# Antibody mutations at the ORF139 interface

## The starting design

The binder was an antibody Fv directed at ORF139; the target sequence may represent a single domain of that protein. None of the designs was made or assayed, so all structures and binding effects described here are computed predictions.

Target sequence: MERLDRDKALEILNKTSIVLQNQEDFNVSEVRDVYGAKCVTIGYDTEDYFLIYDNNKLTLNSKPNDSGFDNTVTVNSFEDILNTIGEED

Starting design: VH: QVQLVQSGAEVKKPGASVKVSCKASGYTFTSDYMHWVRQAPGQGLEWIGKINPEDDEAHFNQKFEDRATLTVDRSTSTVYMELSSLRSEDTAVYYCAKELYFALAYWGQGTTVTVSS VL: DIQMTQSPSSLSASVGDRVTITCRTSGNRFIFIAWYQQKPGKAPKLLIYNIKNLADAVPSRFSGSGSGTDYTLTISSLQPEDFATYYCQHNSLLSSTFGGGTKVEIK

Co-folded model of the target and the binder:
């Protein structure tokens, strides 16, 4: 599934922000608006992740550079997010 | 207001099957898992399994994996739990419960299933 | 195959006492702990989710804490309505396990 419904994406963003706030080794932001996109920042270990909903896609982004991110993964569930972060560990 | 209403009490003989329903209202039915939990008389809570109402993906406690079936009727916002090859030790109150933030936030009233000769 | 060991299995206490109930989990990643209260003949009621977050309408005398393998429910000053059985639950992405329960009785 390449496109994700806005209400479903907001559910995932909110769940991520709430559920990870009490997990050891995580530092997570609230859901924020950044130029029309919804974002949650996730700090885990020494890496920062940016969960972004834009253009009907939810992506987990890491390793920022001057023009964007070196790593971008499309995610469709909270489970996808945790599995992606766990794979990099 | 979230409500989970379960079907009525059942009396079954060993070897039979039982199907318990759980009708949901007051929230978006297709979000987050519906769980099934049972409690034998005088005993603690035992997790049976869960189903995602959106895509029918189900996961089970290994103990029940070969006897339990979870299904969804989206048109009636109802989840069903079927347990086959019943034994006397399956006598219990069976609960459905709705997951929110990895916790069981809303519970049905319970359905008593009695298995006796 | 997550195991949950809840202790004690029962305790006797007086109104006003501080009560502490513990759970140990065999899980090691993404540990989501919830606590429930159950009175005879009734469905369980959620008290604490996500280790320490208080559920709606739950009195502030209830609190949750813990990390790693050890988790705790505390009642700071026991009230008459708190005599009940308490359960912890480990929830994961694929499965769930309840602790064995702790019956809190009047001394």
């Amino acid at each position: 599934m390449e496109r994700l419904d806005r209400d479903k994406a907001l559910e995932i963003l909110n769940k991520t922000s709430i559920v990870l706030q009490n997990q050891e080794d995580f530092n997570v932001s609230e859901v924020r608006d950044v130029y029309g996109a919804k974002c949650v920042t996730i700090g885990y270990d020494t890496e920062d992740y940016f969960l972004i909903y834009d253009n009907n896609k939810l992506t987990l982004n890491s390793k920022p550079n001057d023009s964007g991110f070196d790593n971008t993964v499309t995610v469709n569930s909270f489970e996808d997010i945790l599995n992606t972060i766990g794979e990099e560990d | 207001q979230v409500q989970l209403v379960q079907s009525g009490a059942e009396v079954k003989k060993p070897g039979a099957s039982v199907k318990v329903s759980c009708k949901a209202s007051g929230y978006t039915f297709t979000s987050d898992y519906m769980h099934w939990v049972r409690q034998a008389p005088g005993q603690g809570l035992e997790w049976i399994g869960k189903i995602n109402p959106e895509d029918d993906e189900a996961h089970f406690n290994q103990k029940f994996e070969d006897r339990a079936t979870l299904t969804v009727d989206r048109s009636t916002s109802t989840v069903y739990m079927e347990l086959s090859s019943l034994r006397s030790e399956d006598t219990a109150v069976y609960y459905c419960a709705k997951e929110l933030y990895f916790a069981l936030a809303y519970w049905g009233q319970g359905t008593t299933v009695t298995v006796s000769s | 195959d997550i195991q949950m060991t809840q202790s004690p299995s029962s305790l006797s206490a007086s109104v006003g006492d501080r009560v502490t109930i513990t759970c140990r989990t065999s899980g090691n990643r993404f540990i989501f702990i919830a606590w429930y209260q159950q009175k005879p003949g009734k469905a369980p009621k959620l008290l604490i989710y996500n280790i320490k977050n208080l559920a709606d309408a739950v009195p502030s005398r209830f609190s949750g804490s813990g990390s790693g393998t050890d988790y705790t429910l505390t009642i700071s000053s026991l009230q008459p309505e708190d005599f009940a059985t308490y359960y912890c639950q480990h929830n994961s992405l694929l499965s769930s396990t309840f602790g064995g329960g702790t019956k809190v009785e009047i001394k």

Residues are numbered sequentially along each chain, without an antibody numbering scheme. Binder residues are labelled heavy or light.

The starting design sat against a helical face of the target and an adjoining loop. Heavy Glu54 and heavy Asp32 formed salt bridges with target Lys8 and Lys15, respectively. In CDR-H3, heavy Tyr101 lay against target Lys15, Ile18 and Val19, and heavy Phe102 against Lys15, Val19 and Phe78. Light Phe30, Phe32 and Leu93 together covered target Val19, Gln23, Phe26, Phe78, Glu79 and Leu82. Light Ile31, Asn50 and Asn53 supplied hydrogen bonds along the target stretch from Ile18 to Gln23, and light Lys52 rested against target Asn22.

Each trial was built on and compared with the current lead, initially the starting design.

## The margins of CDR-L3 and CDR-H1

Trial 1 introduced light Ser92Pro at a CDR-L3 position with no persistent target contact. The result was a predicted loss. The proline made no contact either, while light Phe32 reached target Leu82 and heavy Asp32 came close to the like-charged target Glu11. Proline restricts the backbone and may have altered the loop, although the contacts did not establish a cause.

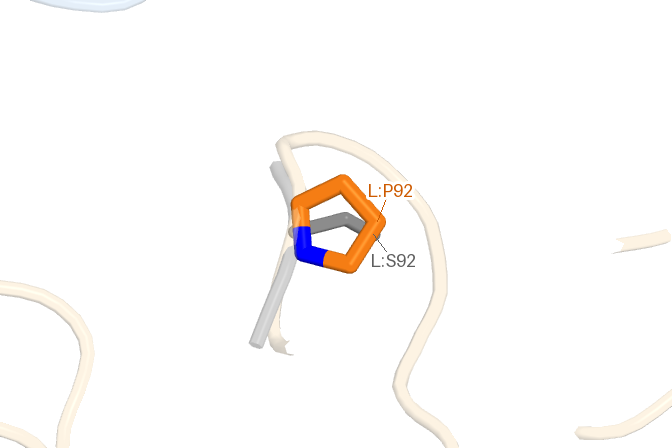
Light Ser92Pro, with no target residue near enough to draw; in the close-ups, old side chains are gray, new ones orange and target residues blue. Each close-up shows one of several predicted models, with close polar atoms joined by dashes; the description keeps to bonds found in a majority of the models.

In trial 2, heavy Ser31Leu replaced a serine that only grazed target Glu11. Predicted affinity was essentially unchanged. The leucine settled against target Lys8, but neighbouring heavy Asp32 lost its salt bridge with Lys15 and approached Glu11. The added packing and the poorer electrostatics may have cancelled, and the starting design remained the lead.

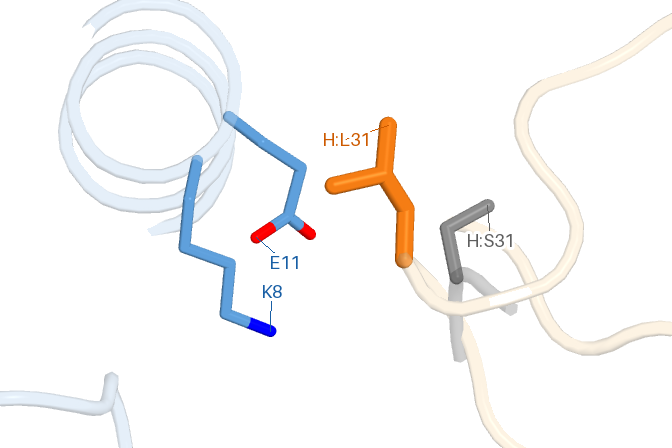
Heavy Ser31Leu with target Lys8 and Glu11.

## Residues bordering the target's Lys8 to Val19 helix

Trial 3 placed heavy Glu99Pro in CDR-H3, where the glutamate had only marginal contact with target Lys15. The mutation was predicted to be severely damaging. No reliable binding pose emerged, so new contacts could not be assessed. Proline removes both the negative charge and the backbone NH, and it may have distorted the loop that presents heavy Tyr101 and Phe102.

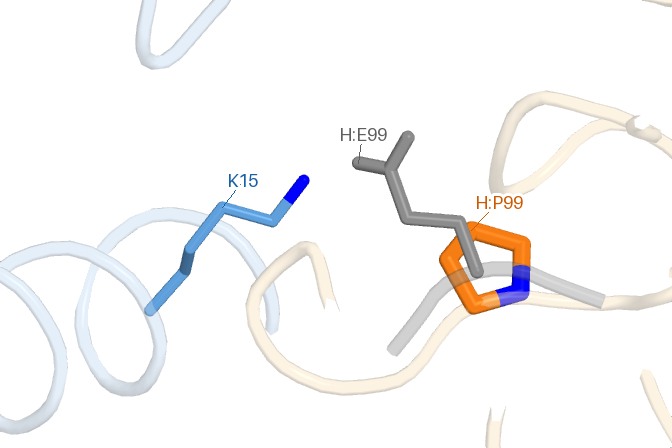
Heavy Glu99Pro with target Lys15.

Trial 4 made light Tyr49Pro at a framework position that brushed target Ile18. A large predicted loss followed, and the complex could not be modelled with confidence. So faint a contact seemed insufficient to explain this. More plausibly, the tyrosine and its backbone supported the adjacent CDR-L2, including the hydrogen-bonding light Asn50.

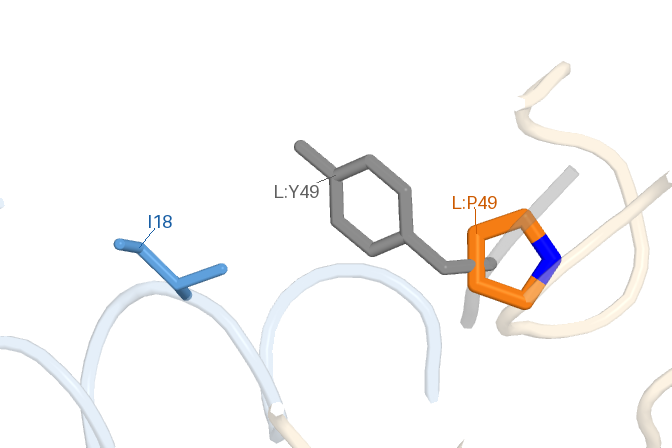
Light Tyr49Pro with target Ile18.

Heavy Thr30Trp, in trial 5, enlarged a residue at the very edge of contact with target Lys8. The change was predicted to be tolerated, with no clear benefit, and was not retained. The tryptophan found no lasting partner on the target, which suggested that the extra bulk lay outside the interface.

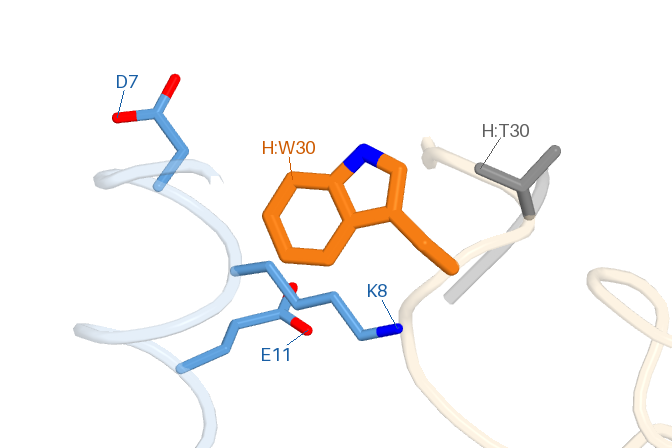
Heavy Thr30Trp with target Asp7, Lys8 and Glu11.

In trial 6, heavy Phe102Val shortened the side chain that lay against target Lys15, Val19 and Phe78. Predicted affinity stayed about level, and the lead was unchanged. Valine kept the contacts with Val19 and Phe78 but no longer reached Lys15. Elsewhere, heavy Tyr33 met target Glu79, light Phe30 met target Tyr44, and light Arg29 formed a salt bridge with target Asp89. A smaller hydrophobic residue apparently sufficed here, perhaps helped by these new contacts.

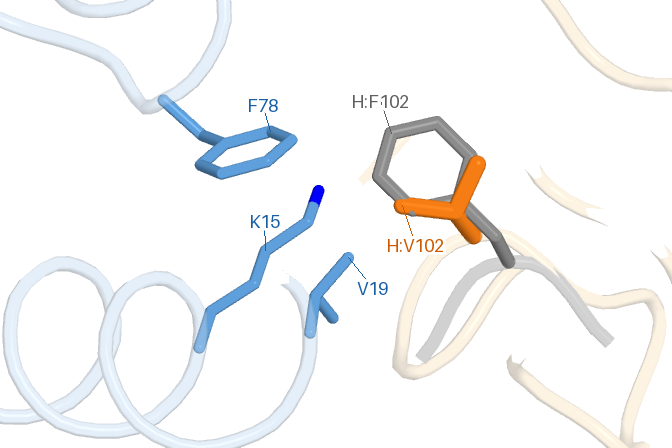
Heavy Phe102Val with target Lys15, Val19 and Phe78.

## CDR-L2 and the Lys15 salt bridge

Trial 7 examined light Asn50Met. The asparagine had hydrogen-bonded to the backbone of target Ile18 and Val19, nestled against Val19 and Asn22, and bonded to Asn22 through its own backbone. Predicted affinity was far lower. The model gave no dependable placement of the binder. Methionine cannot reproduce the hydrogen bonds of an amide, and probably left target backbone groups without a partner where the helix runs into the loop.

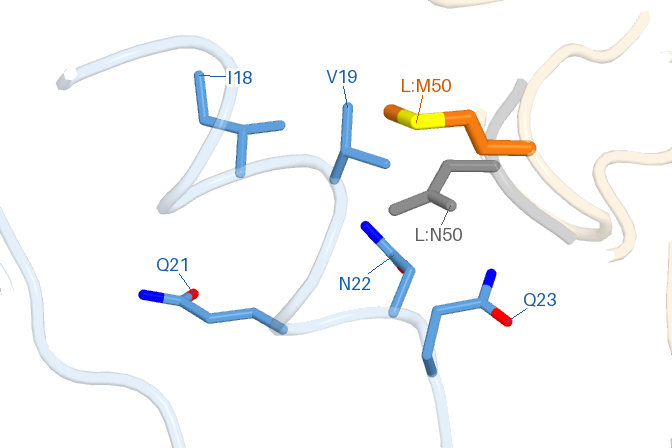
Light Asn50Met with target Ile18, Val19, Gln21, Asn22 and Gln23.

Trial 8 combined heavy Asp32Arg + light Tyr49Trp, altering the salt-bridge partner of target Lys15 and the framework residue that skimmed target Ile18. The pair produced a large predicted loss, with no trustworthy pose. Arginine would put a positive charge beside Lys15, and tryptophan might crowd the base of CDR-L2. Neither mutation was tried alone, so their contributions could not be separated.

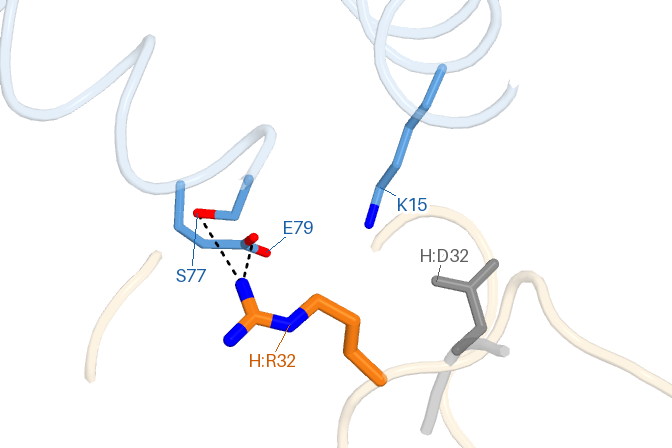
Heavy Asp32Arg with target Lys15, Ser77 and Glu79.

## CDR-L1 and CDR-L3 around target Val19 and Phe78

Trial 9 introduced light Phe32Trp, where the phenyl ring had contacted target Val19, Gln23 and Phe78. This gave a predicted gain, and the variant became the current lead. Tryptophan stayed against Val19 and Phe78, gave up the Gln23 contact and formed a hydrogen bond to the Val19 backbone. Light Leu93 also reached target Phe78, while light Asn50 no longer packed against Val19. The indole probably suited the site because it could cover a hydrophobic patch while donating a hydrogen bond, which phenylalanine's ring cannot do.

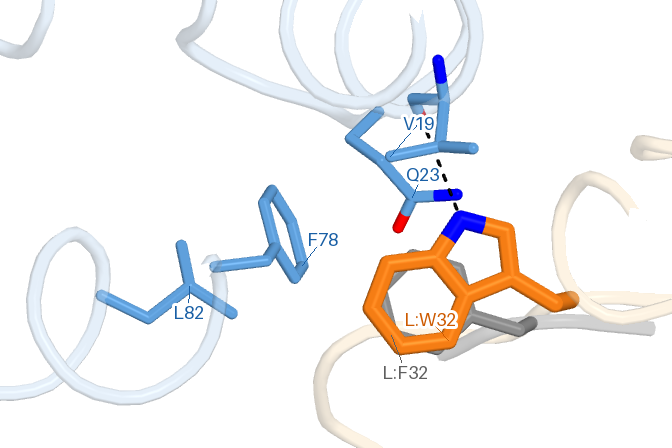
Light Phe32Trp with target Val19, Gln23, Phe78 and Leu82.

Trial 10 repeated light Ser92Pro on the new lead, in which the serine still lacked a regular target contact. Predicted affinity was lower, as in trial 1. The proline again stayed clear of the target, and no contact change accounted for the result.

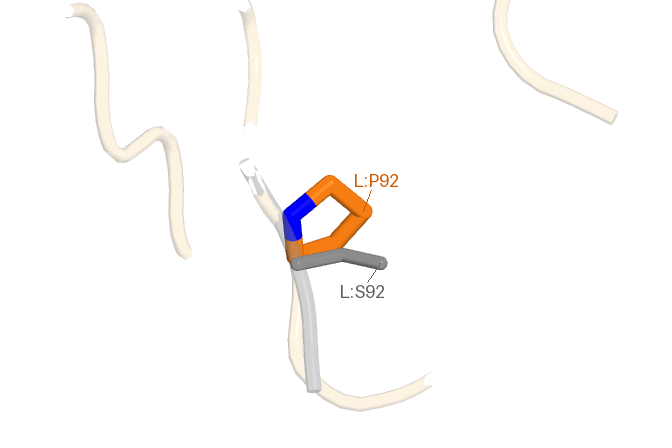
Light Ser92Pro, with no target residue within drawing range.

Trial 11 paired light Ile31Leu + light Leu93Gly. The isoleucine had bonded to target Gln23 through its backbone, and the leucine had rested on target Phe78 and Leu82. The combination was predicted to be damaging. Light Leu31 preserved the backbone bond and light Asn50 added a hydrogen bond to Gln23, but light Gly93 lost hold of the target. Uncovering the hydrophobic patch was the likelier cause, although neither mutation was isolated.

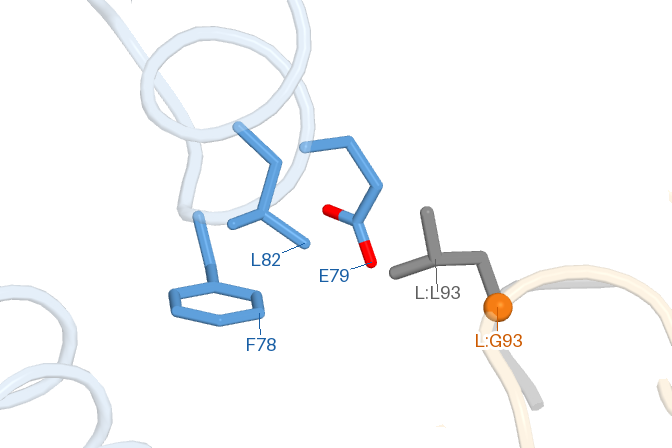
Light Leu93Gly with target Phe78, Glu79 and Leu82.

## The light chain along target Ile18 to Gln23

In trial 12, light Tyr49Lys replaced the ring that lightly touched target Ile18. The outcome was a predicted loss. Lysine made no sustained contact, and heavy Asp32 drew near the negatively charged target Glu11. Every design lacking this tyrosine had fared worse, consistent with a supporting role that depended on its particular size and shape.

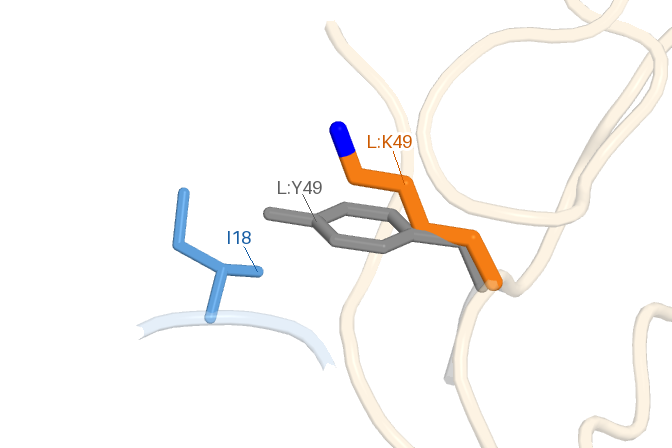
Light Tyr49Lys with target Ile18.

Trial 13 combined heavy Tyr101Ile + light Asn50Ile. The tyrosine had covered target Lys15, Ile18 and Val19. In the current lead, the asparagine bonded to the target Ile18 backbone and engaged Asn22 through packing and its own backbone. Predicted affinity fell sharply, and no credible pose was obtained. Loss of the amide could have been enough, given trial 7, so the cost of removing the tyrosine remained unknown.

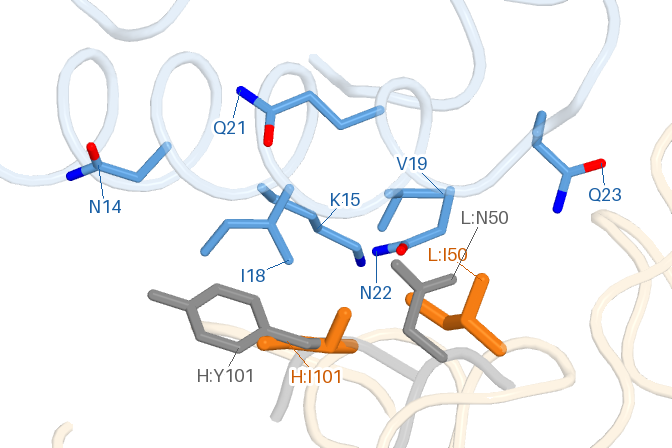
Light Asn50Ile and heavy Tyr101Ile with target Asn14, Lys15, Ile18, Val19, Gln21, Asn22 and Gln23.

Trial 14 made light Ile31Lys at the position whose backbone bonded to target Gln23. The mutation was predicted to be advantageous and was carried forward with light Trp32. The backbone bond persisted, as it had with leucine. Light Asn50 gained hydrogen bonds to target Gln23 and the Val19 backbone, although heavy Asp32 moved close to target Glu11. The lysine formed no salt bridge, so any benefit was probably indirect, through a better-seated Asn50 or general attraction to this acidic target.

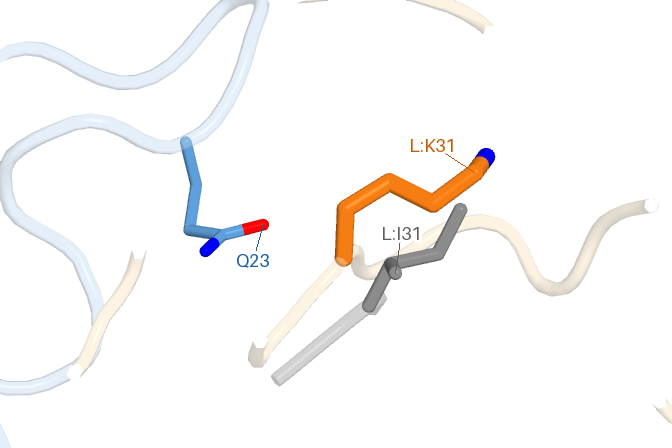
Light Ile31Lys with target Gln23.

## Loop positions away from the target surface

Trial 15 joined heavy Glu57Lys + light Ser92Pro, at positions where neither original residue had a stable target contact. Predicted affinity was higher, and both mutations entered the current lead. Neither new side chain engaged the target. Light Arg29, however, gained a hydrogen bond to the target Glu24 backbone and lay against Phe26, and heavy Asp32 was no longer close to Glu11. The hydrogen bonds from light Asn50 to the target Val19 backbone and from light Asn53 to target Gln21 disappeared.

Because the proline alone had twice given a predicted loss, the charge reversal was a plausible source of the gain. It was never tried alone, however, and the proline may have behaved differently with light Lys31 present.

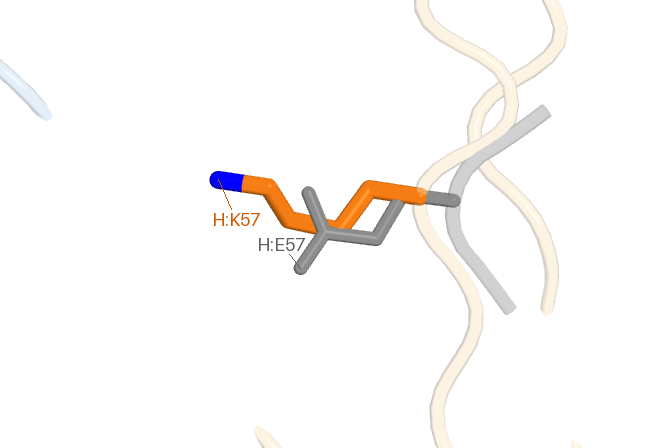
Heavy Glu57Lys, with no target residue close enough to be shown.

Trial 16 introduced light Ile33Leu, next to light Trp32, at a position without lasting target contact. Despite the conservative chemistry, the predicted loss was large. Leucine also remained out of contact, but the binding pose shifted and light Arg29 lost its interactions with target Glu24 and Phe26. The β-branched isoleucine may have held CDR-L1 in a shape that leucine could not maintain.

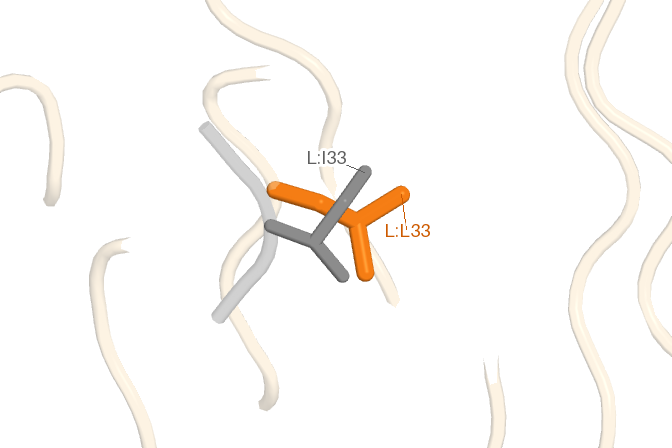
Light Ile33Leu, with no target residue near enough to appear.

## The resulting design and the target's preferences

The best design was the lead from trial 15, carrying heavy Glu57Lys + light Ile31Lys + light Phe32Trp + light Ser92Pro. Its predicted affinity was far higher than that of the starting design, and its interface was modelled with confidence.

Final design: VH: QVQLVQSGAEVKKPGASVKVSCKASGYTFTSDYMHWVRQAPGQGLEWIGKINPEDDKAHFNQKFEDRATLTVDRSTSTVYMELSSLRSEDTAVYYCAKELYFALAYWGQGTTVTVSS VL: DIQMTQSPSSLSASVGDRVTITCRTSGNRFKWIAWYQQKPGKAPKLLIYNIKNLADAVPSRFSGSGSGTDYTLTISSLQPEDFATYYCQHNPLLSSTFGGGTKVEIK

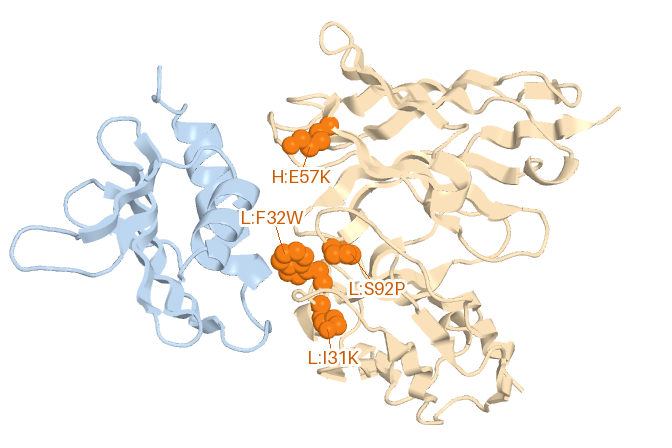
The whole final complex, with the target in pale blue, the binder in pale orange and side chains that differ from the start as orange spheres.

The predictions favored hydrophobic cover of target Val19 and Phe78, combined with hydrogen bonds to the nearby target backbone. Tryptophan at light 32 provided both, while light 50 called for a small polar amide. Heavy 102 accepted either phenylalanine or valine. Heavy Tyr101, light Phe30 and light Leu93 completed the packing, and heavy Asp32 and Glu54 paired with target Lys15 and Lys8, although none of these was mutated in isolation. Lysine was preferred to isoleucine at light 31, where the direct bond came from the backbone.

The predictions argued against hydrophobic replacements for light Asn50, against proline at heavy 99, and against exchanging light Tyr49 or Ile33, residues that mattered despite little or no target contact. Proline at light 92 was disfavored on its own, and extra bulk at heavy 30 or 31 brought no predicted benefit.